# Editing a minibinder against an SRPBCC domain-containing protein

Target, an SRPBCC domain-containing protein from Saccharomycetales (possibly a single domain of it): MPLISETIEIDCDVQKVRKTFQNFINYSSWTAFIQTIEVTTPGKTQDTVSVGDELKVKVCLPKSKKESIFTPTVLENSESCFKWCGTLLSNYIFSGEHSFTFKQLENGSTEVIQSENFTGMLSSPIFMLIGEDTKEGFKLFNAALKQESEKKD

Starting binder, 64 residues: DEEEKFSPEEFFDLLMELFENNPGGFFNISEEQLERLLRALKAFGFDDEAKEVLEFYKKKKKNR

In silico complex, binder last:
Amino acid sequence: MPLISETIEIDCDVQKVRKTFQNFINYSSWTAFIQTIEVTTPGKTQDTVSVGDELKVKVCLPKSKKESIFTPTVLENSESCFKWCGTLLSNYIFSGEHSFTFKQLENGSTEVIQSENFTGMLSSPIFMLIGEDTKEGFKLFNAALKQESEKKD
Amino acid sequence: DEEEKFSPEEFFDLLMELFENNPGGFFNISEEQLERLLRALKAFGFDDEAKEVLEFYKKKKKNR
């Protein structure tokens, strides 16, 4: 039910933005909010991850400074979208669907939309606890991705 | 005029504890963990959600 969404325009082509985003191993050098993404399905890497694979994601909420680690499942990995779903206790108790979309714009830039859809019995309590902090986190991650993507080689 | 109650930080920490002990969304929590969750939900005015979670837990426990 609750949805958080933040959009940014990045002044480079979509292929570079997508590559920068997918290079999870380098996140510690440039990201905010999403501190690490690790592919945990045996035999899989950031370059081979696909639908149904598991991740271990560490985030740090910018206002509260609270860190959390969760193990979502990949729902989509395409040139235009990376999406996962994290579940607390049960899909009926809480699920969060986290999405990044990447759209090539006519001016040569890339539009990135980061969003989260909260569902389940605890969606409202969880949104109350972390919704505003999460929205700020999305802004910070998007800005960091812009800065890193726009760097010259 | 601050009330004695579950803080937002304590509620968040409880949720993360439940997640770490029950990875993959498998609903397998102890009665003690459930009681803490129900108290936190009620402390923040989520009585309806607390009732739903308790009913779900009871159904899961009967199906074991």
């Amino acid at each position: 039910m609750p949805l958080i969404s933040e959009t940014i325009e990045i002044d480079c082509d979509v292929q570079k933005v997508r590559k920068t985003f997918q290079n999870f191993i380098n996140y510690s050098s440039w990201t905010a909010f999403i501190q690490t993404i690790e592919v945990t399905t045996p035999g899989k890497t950031q370059d081979t991850v696909s639908v149904g694979d598991e991740l271990k994601v560490k985030v740090c909420l910018p206002k509260s400074k609270k860190e959390s680690i969760f193990t979502p499942t990949v729902l989509e990995n395409s040139e235009s979208c990376f999406k996962w779903c994290g579940t607390l206790l049960s899909n009926y108790i809480f699920s969060g669907e986290h999405s990044f979309t990447f759209k090539q714009l006519e001016n040569g830039s890339t539009e990135v939309i980061q969003s989260e859809n909260f569902t389940g019995m605890l969606s409202s309590p969880i949104f109350m606890l972390i919704g505003e902090d999460t929205k700020e986190g999305f802004k910070l991650f998007n800005a960091a991705l812009k800065q890193e993507s726009e760097k010259k080689d | 005029d601050e009330e004695e109650k579950f803080s937002p930080e304590e509620f968040f920490d409880l949720l993360m504890e439940l997640f770490e002990n029950n990875p993959g969304g498998f609903f397998n929590i102890s009665e003690e963990q459930l009681e803490r969750l129900l108290r936190a939900l009620k402390a923040f005015g989520f009585d309806d959600e607390a009732k739903e979670v308790l009913e779900f837990y009871k159904k899961k426990k009967k199906n074991r």

The site was mostly hydrophobic. It comprised a helical stretch of the target (S124, P125, I126, M128, L129, I130), nearby loops (L89, S90, Y92, I93, M121, L122) and strand residues including K66 and L88. Binder helix 1 ran past the target's helix and strands, with binder D13 in a salt bridge to target K66, and the loop after it made backbone hydrogen bonds to target L89 and S90. Binder helices 2 and 3 covered the surface around target M121 and P125.

The structures and binding effects described here may be plausible, but all were computed and none measured.

## Round 1: E49Y

Binder E49, in helix 3, rested against target P125 and was changed to tyrosine. Computed binding went down, and the edit was dropped. The binder could not be placed reliably on the target, so there were no contacts to explain the loss.

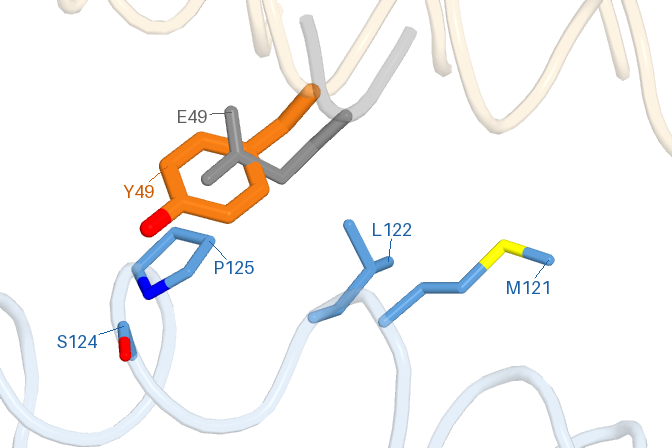
E49Y near target M121, L122, S124 and P125, with the old side chain in gray, the new one in orange and target residues in blue. Only one of the repeated predictions is pictured each time, with dashes for its possible hydrogen bonds; the description keeps to bonds found in a majority of the models.

## Round 2: F11I

Isoleucine replaced binder F11, whose ring reached from helix 1 to target P125 and L129. Computed binding fell below that of the starting design. I11 kept only target L129, and the binder shifted, gaining contacts with target L88 and L122 while losing others, including one with target F70. The shorter side chain probably could not span the same surface as the ring.

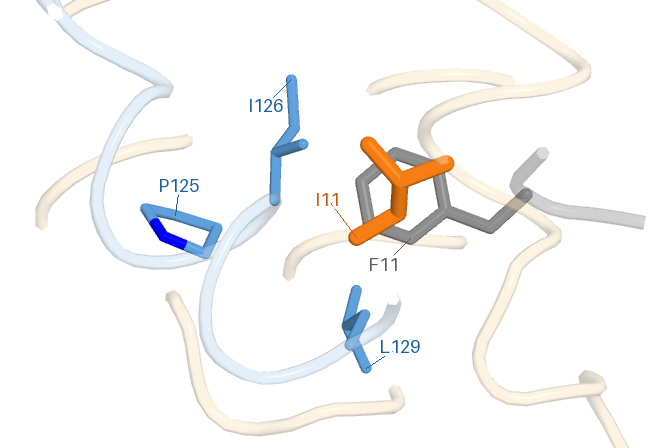
F11I beside target P125, I126 and L129.

## Round 3: F12L+F46E

Binder F12, in helix 1, touched target L61, K66 and I130, while F46, in the loop between helices 2 and 3, covered target S124, P125 and M128. With leucine and glutamate in their places, computed binding went down sharply. No dependable pose emerged. Putting a charge on a largely nonpolar patch may have been costly, though the two edits could not be separated.

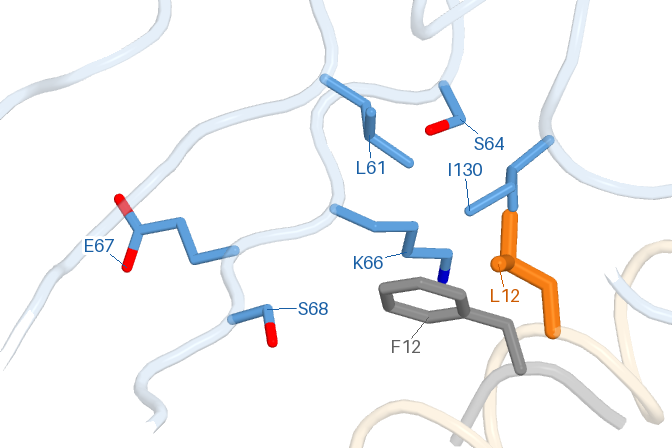
F12L among target L61, K66, S68 and I130.

## Round 4: F19V

Binder F19, in helix 1, lay against target F70 and L88 and was trimmed to valine. Computed binding went up by a wide margin, making this the best design so far and the base for further edits.

V19 touched target L88 and L89. In the adjoining binder loop, F26 gained packing against target L89 and I93, while N22 and F27 loosened their hold on target L89, F27 losing its backbone hydrogen bond. The smaller side chain may have let this loop settle into a better fit.

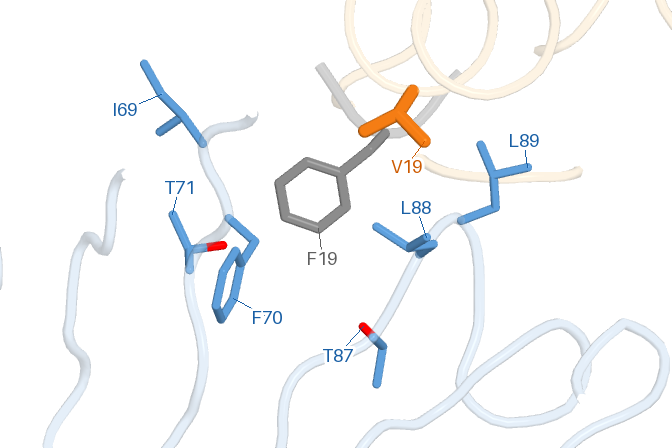
F19V with target F70, T87, L88 and L89.

## Round 5: M16F+N22D

Binder M16, in helix 1, only grazed target L88, and N22, in the following loop, just brushed target L89. Changing them to phenylalanine and aspartate sent computed binding far down. F16 met target S68 and L88, while D22 had no lasting partner. Binder F11 came away from target P125 and M128, and F44 from M128, so the pair may have traded useful packing on the target helix for less useful contacts.

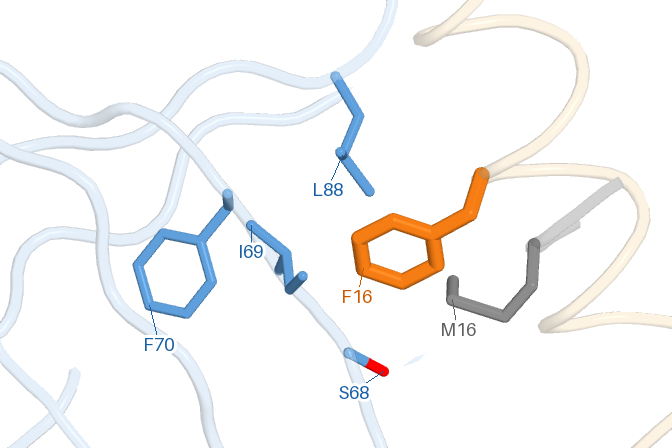
M16F next to target S68, I69, F70 and L88.

## Round 6: F46K+F56S

Lysine replaced binder F46, which covered target S124, P125 and M128, and serine replaced F56 of helix 3, which touched target Y92, I93 and M121. Computed binding dropped steeply, and the binder's position became uncertain. Exchanging both rings for polar groups probably left too little hydrophobic surface to bury, but each edit's share was unknown.

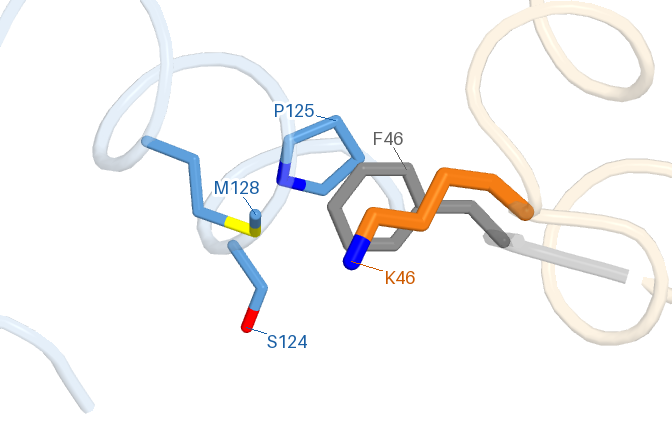
F46K facing target S124, P125 and M128.

## Round 7: F44Y+F46M

Binder F44, in helix 2 against target M128, gained a hydroxyl, and F46, on target S124, P125 and M128, became methionine. The result was a large fall in computed binding, with no trustworthy model of the complex. Both substitutions were chemically mild, which suggested that this corner of the binder depended on exact shape.

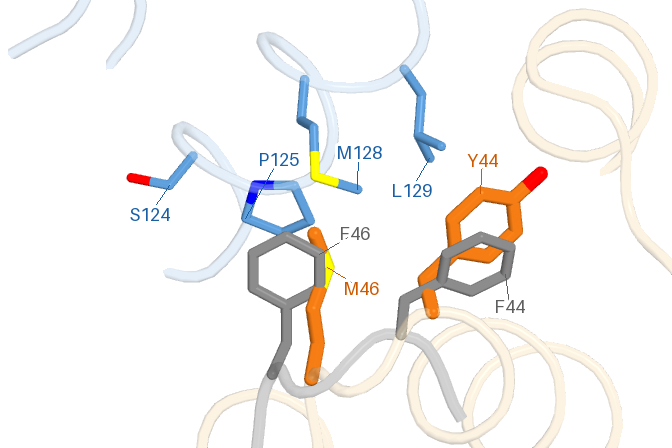
F44Y and F46M around target S124, P125, M128 and L129.

## Round 8: F12M+F46G

Methionine replaced binder F12, which touched target K66 and I130, and glycine removed the F46 side chain from target S124, P125 and M128. Computed binding went down heavily. M12 reached target I126 and I130, but G46 held no stable contact, and binder F11 and F44 both lost target M128. Added contacts from binder P8 and L15 did not compensate. The F46 ring may have organized the neighbouring aromatics, although F12M could also have contributed.

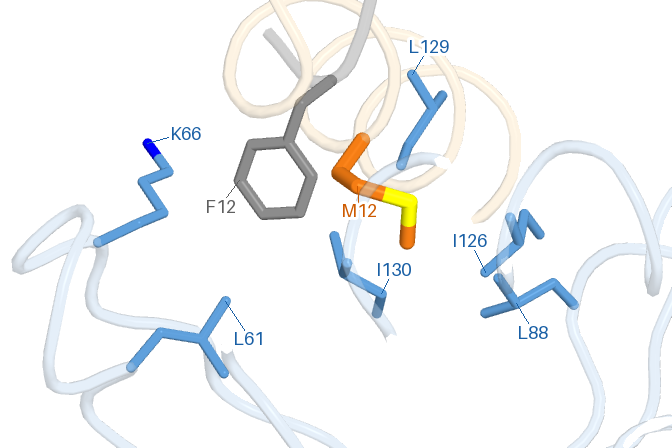
F12M amid target L61, K66, I126 and I130.

## Round 9: V53Y

Binder V53, in helix 3, sat against target M121 and was enlarged to tyrosine. This took computed binding far below that of the best design so far. Y53 kept target M121 and added I93, but binder F26 lost both its contact with target I93 and its backbone hydrogen bond to target L89. The tyrosine probably crowded F26 out of position.

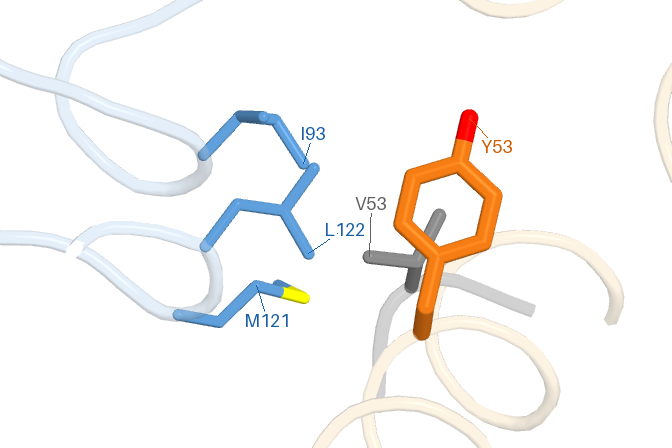
V53Y beside target I93, M121 and L122.

## Round 10: L15P

Proline replaced binder L15, a helix 1 residue in light contact with target L122, I126 and L129. Computed binding went down a long way, and no reliable bound arrangement was found. Proline lacks the backbone NH needed for helical hydrogen bonding, so it likely distorted the helix carrying binder F11 and F12.

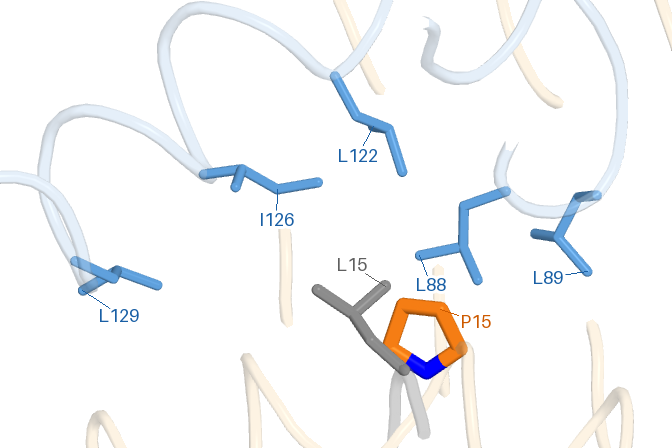
L15P with target L88, L89, L122, I126 and L129.

## Round 11: P8K+V19Q

In binder helix 1, P8 skimmed target L129, and V19 touched target L88 and L89. With lysine and glutamine at these positions, computed binding went up. This became the best design so far, and both edits were carried forward.

K8 lay along target M128 and L129, presumably using the nonpolar part of its long side chain. Q19 kept target L88 and formed a hydrogen bond to the backbone of target L89. Binder L15 and L18 also closed onto target I126 and L89, respectively. The added packing and the hydrogen bond could each have helped, as neither edit was tried alone.

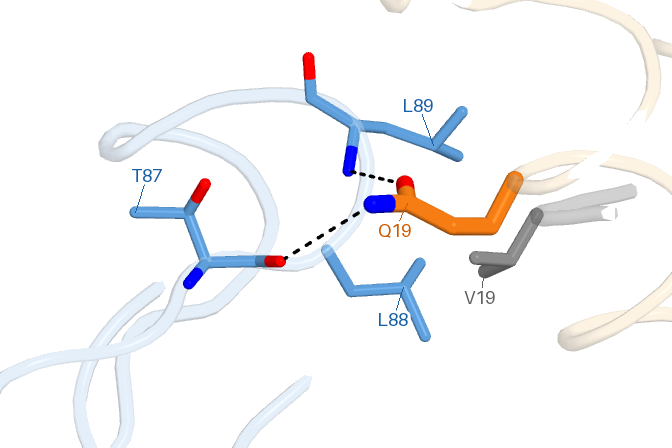
V19Q alongside target T87, L88 and L89.

## Round 12: N22D

Binder loop residue N22, by now without a persistent target contact, was changed to aspartate. Computed binding went down. D22 also stayed clear of the target, and the only new contact, between binder V53 and target L122, did not explain the result. The negative charge may have disturbed the loop's preferred shape.

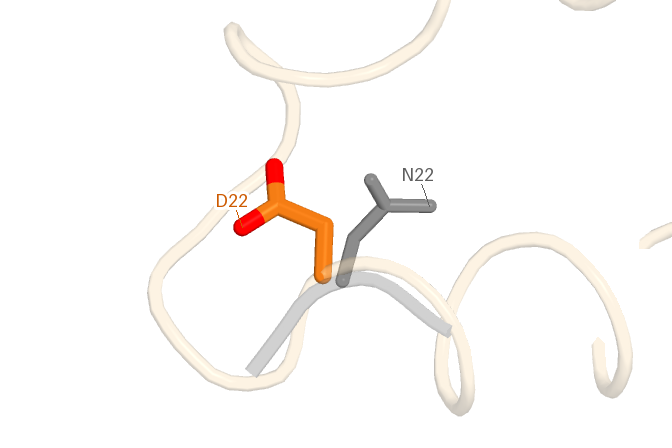
N22D, with no target residue near enough to be drawn.

## Round 13: F46M

Binder F46, still covering target S124, P125 and M128, was changed to methionine on its own. The edit lowered computed binding. M46 held target P125 and M128 but lost S124, and a new salt bridge from binder E9 to target K66 did not make up the difference. A flexible chain apparently covered this patch less well than a flat ring.

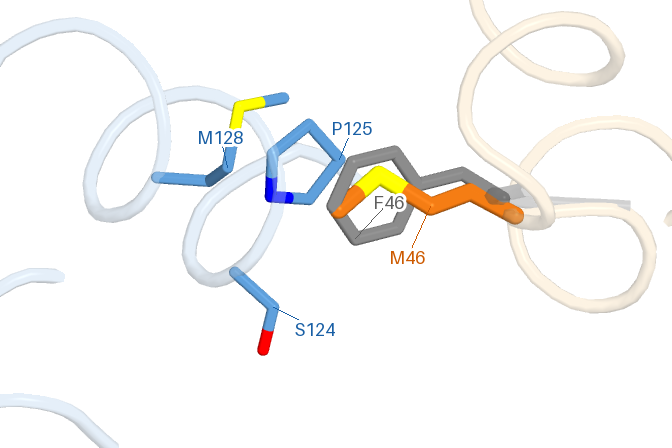
F46M against target S124, P125 and M128.

## Round 14: E52G

Glycine replaced binder E52, which leaned on target M121 from helix 3. Computed binding declined. G52 hardly reached target M121, although binder E9 gained a salt bridge to target K66 and V53 a contact with target L122. Lost packing and glycine's tendency to destabilize helices were both plausible causes.

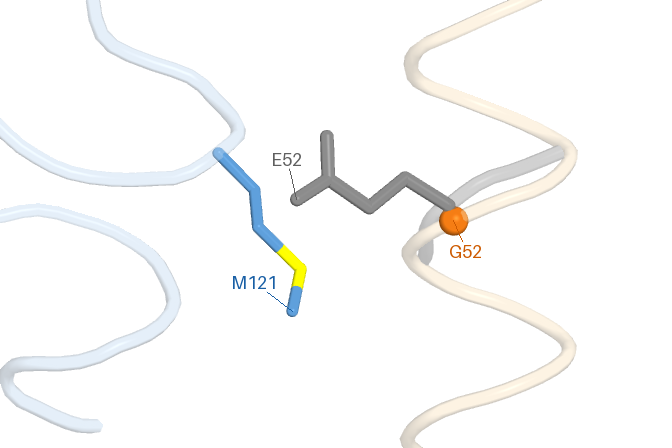
E52G next to target M121.

## Round 15: L41F+V53I

Two hydrophobic binder residues were enlarged: L41, in helix 2 on target L122 and P125, and V53, on target M121. Computed binding went down markedly. F41 kept only target L122, I53 spread across target I93, M121 and L122, and binder L15 lost target I126. The extra bulk at one or both positions may have wedged the surfaces apart.

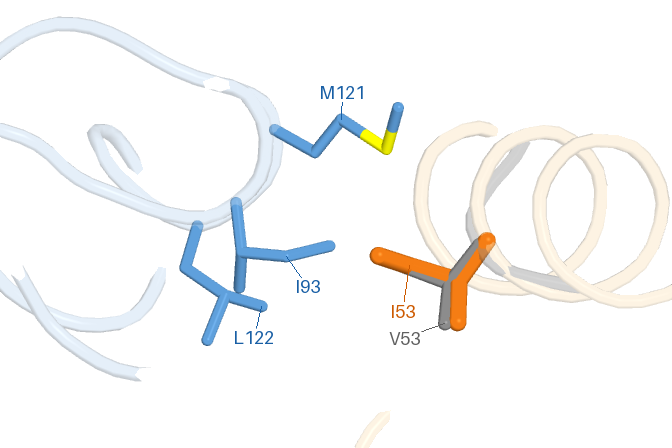
V53I among target I93, M121 and L122.

## Round 16: M16F+N22D

The pair from round 5 was applied to the best design so far, in which binder M16 lightly touched target S68 and L88 and N22 had no regular partner. Computed binding fell sharply. Neither new residue held a target contact, so the interface offered little explanation. Because N22D alone had cost less on the same design, M16F probably added a penalty, perhaps through its rigid bulk.

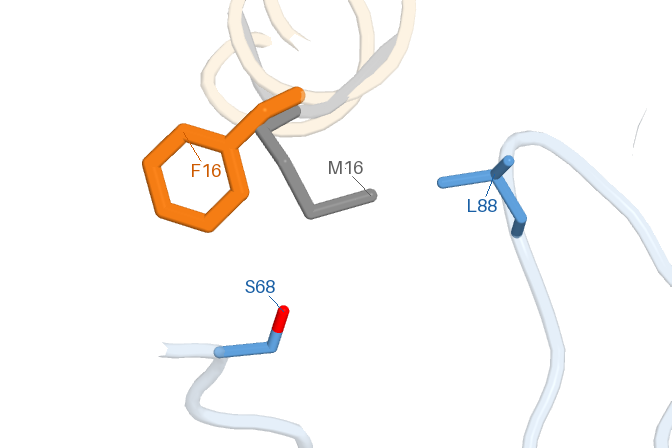
M16F near target S68 and L88.

## Round 17: L15I+F46Y

Binder L15, on target I126, became isoleucine, and F46, on target S124, P125 and M128, became tyrosine. Computed binding went down. Y46 preserved the ring's contacts, whereas I15 only brushed target L88, L89, I126 and L129. Binder F12 lost target K66 and L18 lost target L89, despite gains at binder E9 and V53. Isoleucine's branch near the backbone may have unsettled helix 1, but a cost from the tyrosine hydroxyl could not be excluded.

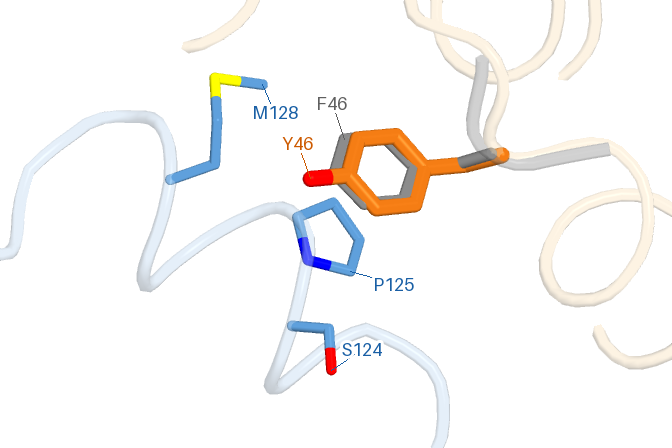
F46Y over target S124, P125 and M128.

## Final design

The best design overall came from round 11: DEEEKFSKEEFFDLLMELQENNPGGFFNISEEQLERLLRALKAFGFDDEAKEVLEFYKKKKKNR

It differed from the start by P8K+F19Q. Its computed binding was far higher, and its interface was predicted with confidence.

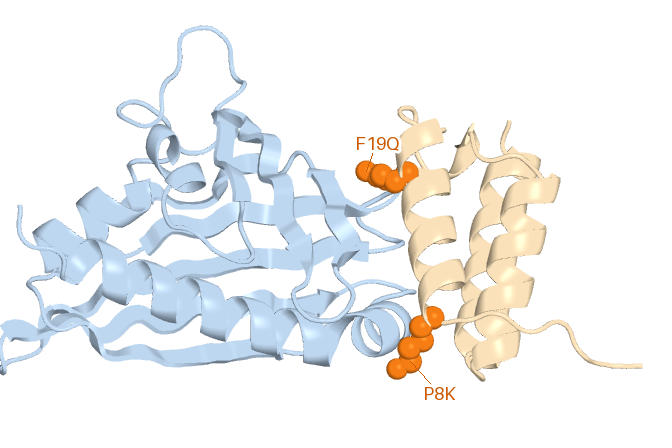
The final complex, with the target in pale blue, the binder in pale orange and the side chains changed from the start as orange spheres.

## What this target wants from a binder

The predictions favored broad hydrophobic coverage: binder F11, F12, F44 and F46 on the target helix, and F26 and F56 on the target loops around L89, I93 and M121. Single edits supported phenylalanine over isoleucine at position 11 and over methionine at 46; evidence for the other rings came from contacts or paired edits. Binder E49 and E52 contributed packing despite their charge. The final design also retained the salt bridge from D13 to target K66 and the backbone hydrogen bond from F26 to target L89.

At binder position 19, the predictions favored something smaller than phenylalanine. Valine gave the large gain, and glutamine, bonded to the backbone of target L89, did better still when paired with lysine at position 8.

They disfavored proline at binder position 15, glycine at 52, aspartate at 22 and every design that replaced F46. Designs with added bulk at 16, 41 or 53 also fared poorly, even when the larger side chain touched more of the target, so the predictions favored keeping methionine, leucine and valine at those positions.